# Mutations at the interface of a minibinder and an LprI-domain protein

The target is a lysozyme inhibitor LprI N-terminal domain-containing protein from *Methylocystis bryophila*. Its site runs along a helical face and adjoining loops, where hydrophobic patches alternate with basic side chains.

Target sequence: MFGAPATDDPSSGFNHCVAPRPPDCVDAPATSYPTDECERRVRSYVANVFRYRECLGAETQRQVRRANDTLDKWKRRQSYERR

Starting minibinder, 67 residues in two helices: MSDREEAIEILEEAIRFFRRNVEVLEEEDGQLMAFGIESGDTRIFEIYLRARRYLEYLEEALRELRD

Predicted structure:
Amino acid sequence: MFGAPATDDPSSGFNHCVAPRPPDCVDAPATSYPTDECERRVRSYVANVFRYRECLGAETQRQVRRANDTLDKWKRRQSYERR
Amino acid sequence: MSDREEAIEILEEAIRFFRRNVEVLEEEDGQLMAFGIESGDTRIFEIYLRARRYLEYLEEALRELRD
Repeated sequence: MFGAPATDDPSSGFNHCVAPRPPDCVDAPATSYPTDECERRVRSYVANVFRYRECLGAETQRQVRRANDTLDKWKRRQSYERR
Repeated sequence: MSDREEAIEILEEAIRFFRRNVEVLEEEDGQLMAFGIESGDTRIFEIYLRARRYLEYLEEALRELRD
């Protein structure tokens, strides 16, 4: 969030954010899993949700910049051609 | 491809990105609430609100491009 985009890794061209899946212990009867194990899986899911949202922040900036750039180009084109 | 057509395509791609992400964020908020985790953390809600606002801006800009 504070200007440290994790998706700007120079070793990779892939920047897609991966939405985490909730743990399957929430879909199964509580008697199928120990409660403390399910809590650990939920904590891990929560951490991954925050990481995913940080990734979205960076991709949001990229999409806004790209959209603004194309709108600026279009406005300049209209200014030259007028009508 | 004209500059207008290029801009439309770029805005449409951005709109698809934000629409999908708003859906995912709302789903995650529901899951966090189901787990009893307070999702009122301002950092979580701020990302959602920014995505909603950008989506509104892009949709308005797209309408202006098509007109």

All structures, and every gain, loss or neutral effect described here, are computational estimates rather than measurements. Each variant mutates the best binder so far, called the reference, and is compared with it.

## 1. Leu11Gln and Ala61Gly

With Leu11Gln and Ala61Gly, the design is predicted to bind much more weakly. Binder Leu11 originally covers target Ala67 and Leu71, and binder Ala61 also meets that leucine. The variant has no reliable placement, but lost hydrophobic cover or helix destabilization by glycine could be responsible.

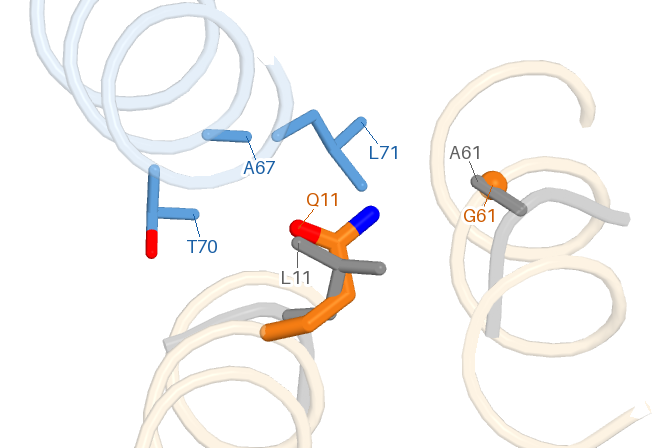
Leu11Gln and Ala61Gly overlaid on the reference pose near target Ala67, Thr70 and Leu71, with old side chains gray, new ones orange and target residues blue. Only one of the repeated predictions is pictured each time, with dashes for its possible hydrogen bonds; a bond that most other predictions lack is treated as absent in the text.

## 2. Glu13Tyr and Phe17Arg

The predicted effect of Glu13Tyr with Phe17Arg is strongly negative. In the reference, binder Glu13 forms a salt bridge with target Arg66, while binder Phe17 lies against target Leu56, Glu59 and Gln63. No dependable pose emerges; removing an acid and adding a base may suit this basic face poorly.

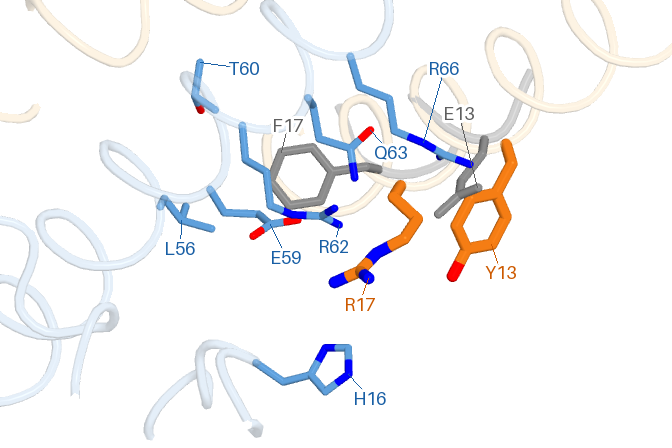
Glu13Tyr and Phe17Arg overlaid on the reference pose near target Leu56, Glu59, Gln63 and Arg66.

## 3. Ile47Phe

Ile47Phe improves the modelled interface. The isoleucine rests on target Arg53, whereas the phenylalanine reaches target Leu56 and Thr60. The larger ring probably fills this patch better, outweighing lost contacts such as binder Leu25's backbone hydrogen bond to target Arg53. This variant becomes the reference.

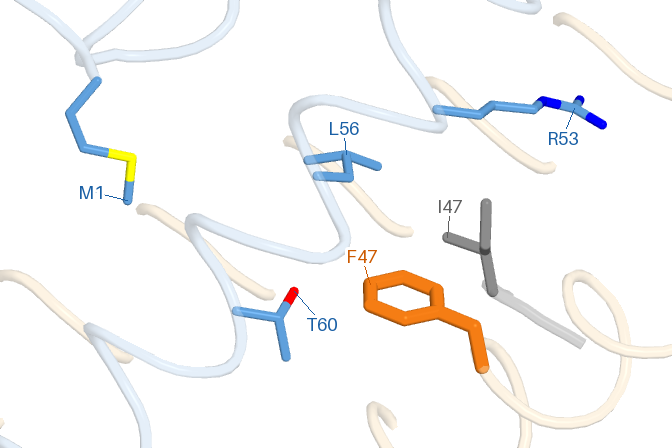
Ile47Phe beside target Arg53, Leu56 and Thr60.

## 4. Ile10Val

Ile10Val leaves predicted affinity essentially unchanged. Valine keeps the contacts with target Arg66 and Thr70 and adds target Ala67, suggesting that a smaller branched side chain suffices. The reference retains isoleucine.

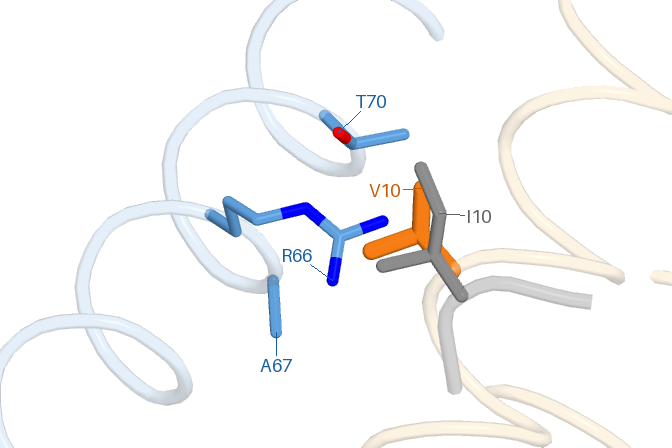
Ile10Val beside target Arg66, Ala67 and Thr70.

## 5. Ala61Met

The predicted effect of Ala61Met is roughly neutral. Both side chains touch target Leu71, so extra hydrophobic length appears to add little. Binder Asp3 gains a salt bridge to target Lys73 without evident benefit, and the mutation is not kept.

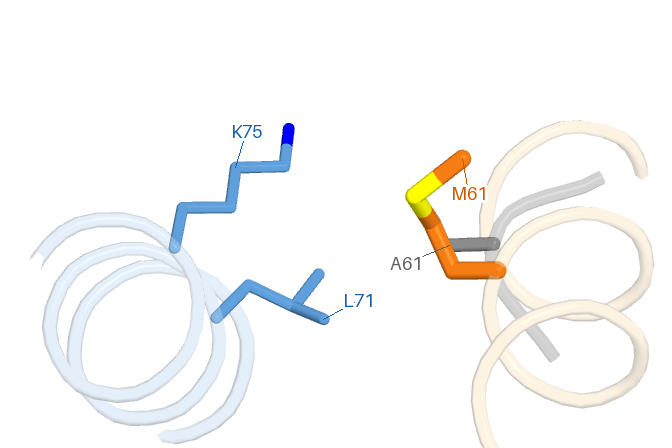
Ala61Met beside target Leu71 and Lys75.

## 6. Glu13Asp and Gln31Ser

Combining Glu13Asp and Gln31Ser makes predicted affinity much lower. The original residues pair with target Arg66 and contact target Pro22, respectively. Shorter side chains may fail to reach these partners, although the variant's placement is too uncertain to tell.

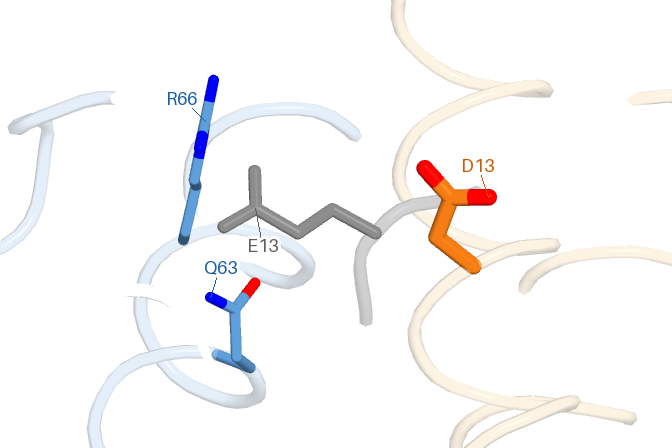
Glu13Asp beside target Gln63 and Arg66.

## 7. Glu28Ser and Leu58Lys

With Glu28Ser and Leu58Lys, the modelled interface deteriorates sharply. Binder Glu28 originally lies against target Val49 and Tyr52 and pairs with target Arg53, while binder Leu58 grazes target Ala67. No trustworthy pose remains. Serine may sacrifice packing, or lysine may bring charge into nonpolar surroundings.

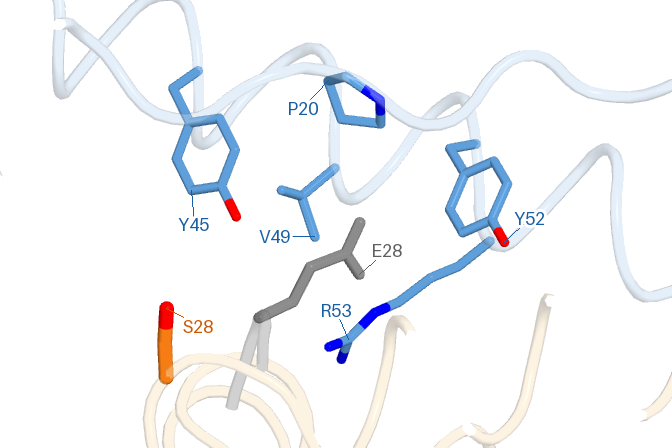
Glu28Ser overlaid on the reference pose near target Val49, Tyr52 and Arg53.

## 8. Leu25Glu and Ala34Thr

The variant carrying Leu25Glu and Ala34Thr is predicted to bind far more weakly. Binder Leu25 normally contacts target Arg53 and Leu56, whereas binder Ala34 has no consistent target partner. Burying a carboxylate is a plausible cost, but the pose is unresolved and neither mutation is isolated.

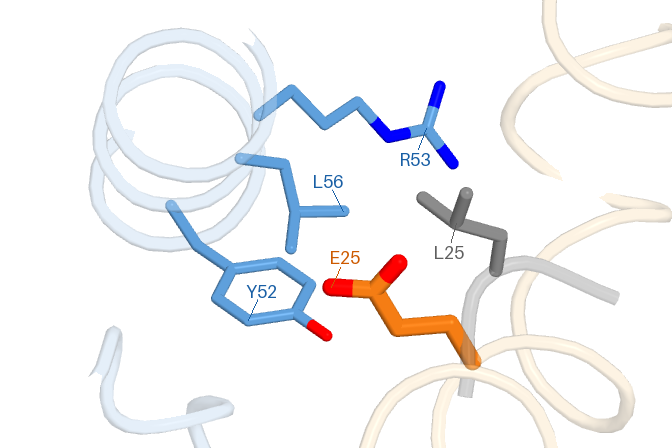
Leu25Glu overlaid on the reference pose near target Tyr52, Arg53 and Leu56.

## 9. Ile44Asp

Ile44Asp makes little difference to predicted affinity. Packing against target Arg53 gives way to a salt bridge with the same residue, apparently an even exchange. The reference stands.

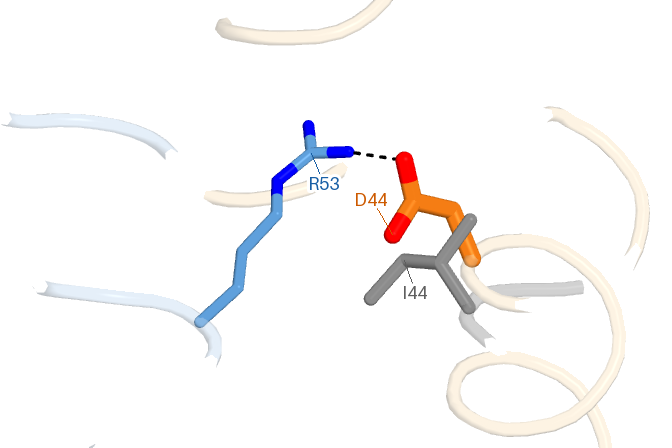
Ile44Asp beside target Arg53.

## 10. Asn21His and Leu58Tyr

Together, Asn21His and Leu58Tyr have a positive predicted effect. Histidine preserves asparagine's hydrogen bond to target Tyr52 and its contact with target Leu56. Where leucine only brushes target Ala67, tyrosine covers target Ala67 and Leu71 and replaces binder Tyr54 as hydrogen-bond partner to target Asn68. A ring with a polar tip plausibly suits this mixed patch, though the mutations' contributions cannot be separated. Both are carried forward.

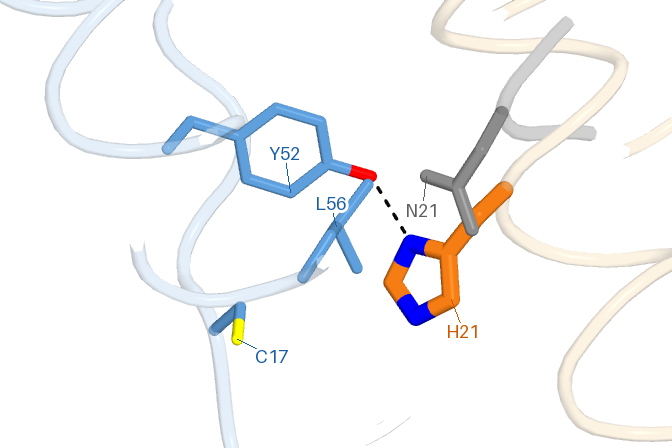
Asn21His beside target Cys17, Tyr52 and Leu56.

## 11. Leu11Val and Glu27His

With Leu11Val and Glu27His, predicted affinity stays about level. Valine retains target Leu71 but loses target Ala67, and binder position 27 has no persistent target contact before or after. A smaller hydrophobic residue thus seems tolerable at position 11. Neither mutation is kept.

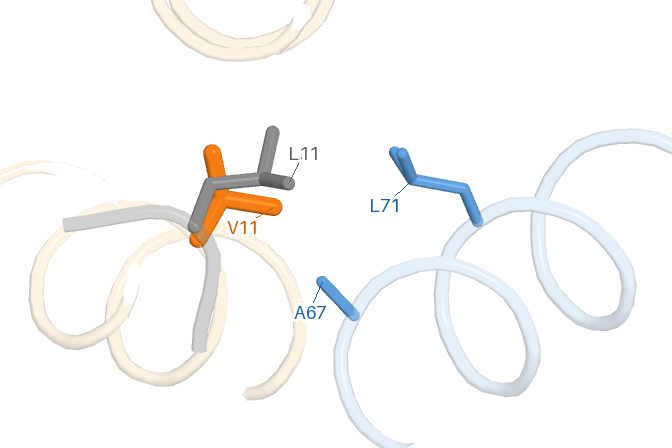
Leu11Val beside target Ala67 and Leu71.

## 12. His21Leu and Phe35Met

His21Leu and Phe35Met yield a design predicted to bind more tightly. Leucine gives up the hydrogen bond to target Tyr52, keeps target Leu56 and reaches target Phe14, a loop residue that binder Arg20 now also touches. Methionine retains target Val26 and Tyr45 while exchanging target Pro23 and Val42 for Pro22. Better nonpolar fit against the loops may explain the joint gain, and both mutations enter the reference.

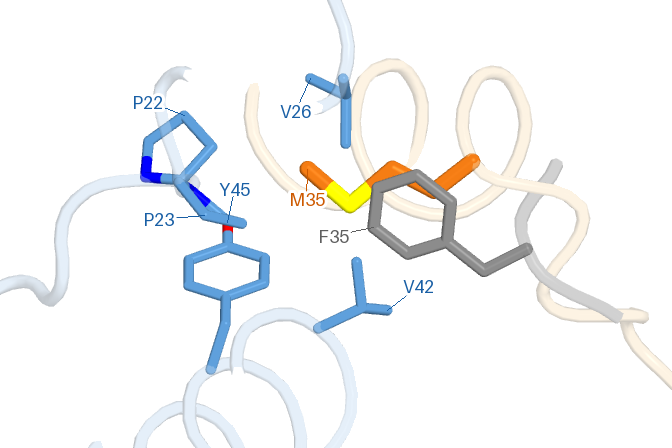
Phe35Met beside target Pro22, Pro23, Val26, Val42 and Tyr45.

## 13. Leu32Ile and Phe47Thr

Leu32Ile with Phe47Thr lowers predicted affinity greatly. Binder position 32 slips from packing against target Tyr45 and Val49 to merely skimming that region. Threonine only grazes target Leu56, where phenylalanine covers target Arg53, Leu56 and Gly57. Binder Glu28 also loses its salt bridge to target Arg53. This fits a preference for bulk at position 47, although altered branching at 32 may contribute.

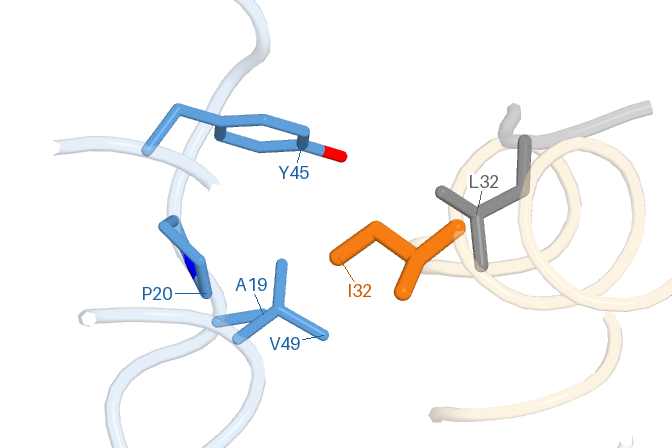
Leu32Ile near target Ala19, Pro20, Tyr45 and Val49, with the old binder overlaid on the new pose.

## 14. Glu28Ile and Ala61Gln

With Glu28Ile and Ala61Gln, predicted affinity is higher. Isoleucine keeps target Val49 and Tyr52 but forfeits the salt bridge to target Arg53, which binder Asp29 also loses. Glutamine maintains contact with target Leu71 and adds a hydrogen bond to target Lys75. Nonpolar packing, the new bond or both may outweigh the lost charge pairs. The variant becomes the reference.

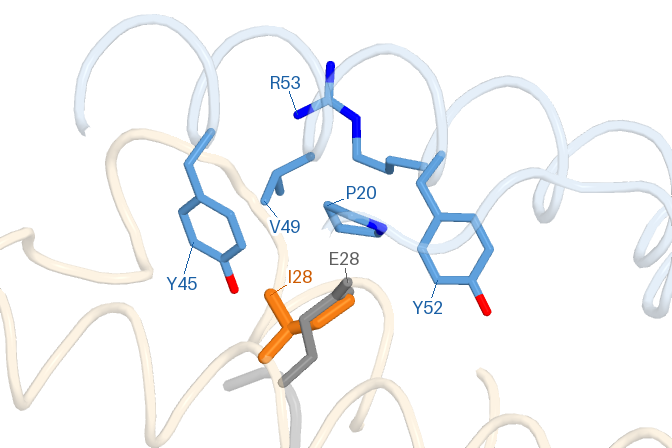
Glu28Ile beside target Val49, Tyr52 and Arg53.

## 15. Glu13Thr and Ala14Tyr

Glu13Thr and Ala14Tyr have a negative predicted effect. Threonine trades the salt bridge with target Arg66 for contact with target Pro10. Tyrosine presses against target Pro10, Gln63, Arg66 and Ala67, where alanine hardly reaches the surface. Its bulk may displace neighbours, since binder Ile10, Leu11 and Phe18 lose target Arg66, Leu71 and Thr60, respectively.

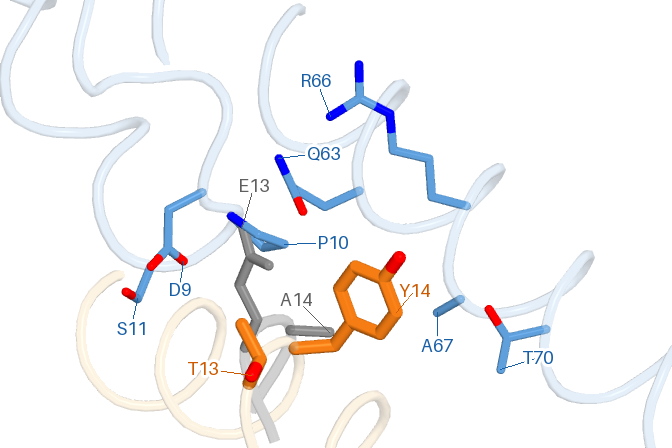
Glu13Thr and Ala14Tyr beside target Pro10, Gln63, Arg66 and Ala67.

## 16. Asp3Ala and Ile10Val

Asp3Ala with Ile10Val is approximately neutral for predicted binding. Alanine loses the salt bridges to target Lys73 and Arg77 but still touches the arginine, and valine preserves contact with target Arg66 and Thr70. These peripheral charge pairs appear dispensable. The reference is unchanged.

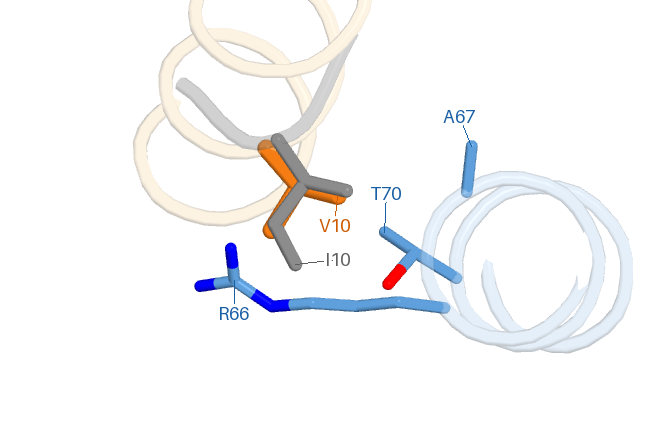
Ile10Val beside target Arg66, Ala67 and Thr70.

## 17. Val24Trp and Leu65Val

After Val24Trp and Leu65Val, the modelled interface deteriorates. Tryptophan keeps target Tyr52 but swaps target Phe14 for Pro10, and binder Leu21 also loses that phenylalanine. Binder position 65 still contacts target Trp74. The new ring may crowd the loop, although a cost from shortening residue 65 is also possible.

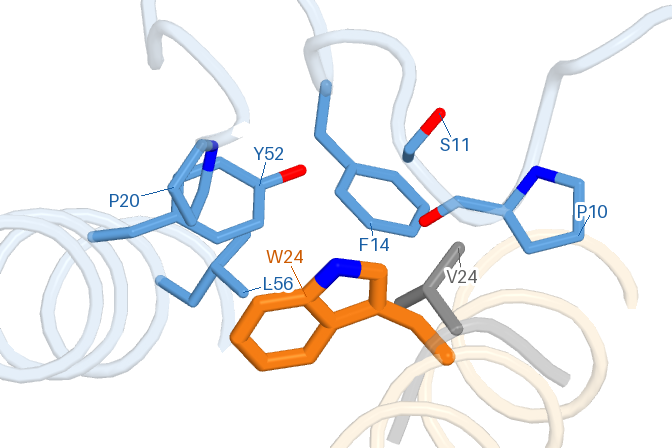
Val24Trp beside target Pro10, Phe14 and Tyr52.

## Final design and target preferences

Variant 14 is the best overall, with predicted affinity far higher than that of the starting design. Its net mutations are Asn21Leu, Glu28Ile, Phe35Met, Ile47Phe, Leu58Tyr and Ala61Gln, and its interface is modelled with confidence.

Final sequence: MSDREEAIEILEEAIRFFRRLVEVLEEIDGQLMAMGIESGDTRIFEFYLRARRYLEYYEEQLRELRD

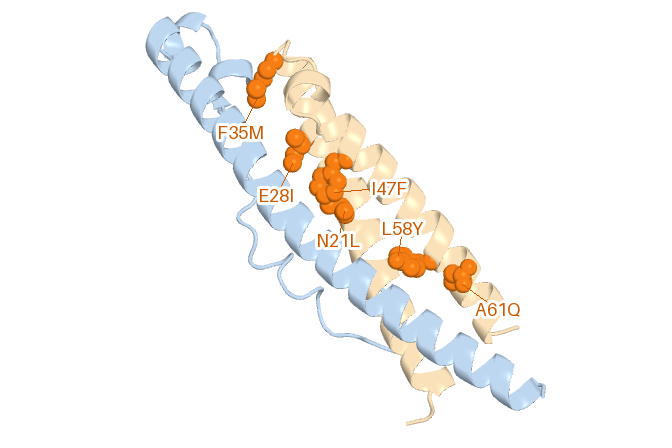
The final complex, with the target pale blue, the binder pale orange and side chains that differ from the start as orange spheres.

The predictions favor an extended hydrophobic surface. Binder Phe17, Leu21 and Val24 gather around target Phe14, binder Ile28 covers target Val49 and Tyr52, and binder Leu32 and Met35 meet target Tyr45. An aromatic ring at binder position 47, facing target Leu56, is the only gain traced to a single mutation.

Around target Leu71, the models favor a nonpolar binder residue at 11 and side chains that both pack and hydrogen-bond at 58 and 61. Binder Glu13, opposite target Arg66, seems worth keeping, although it is only ever replaced alongside another mutation. Salt bridges from binder positions 3 and 28 appear optional, and positions 10 and 44 tolerate valine and aspartate, respectively.

On the evidence of paired mutations, the predictions disfavor polar or charged replacements at binder positions 11, 17 and 25, small polar residues at 28 and 47, and bulky rings at 14 and 24.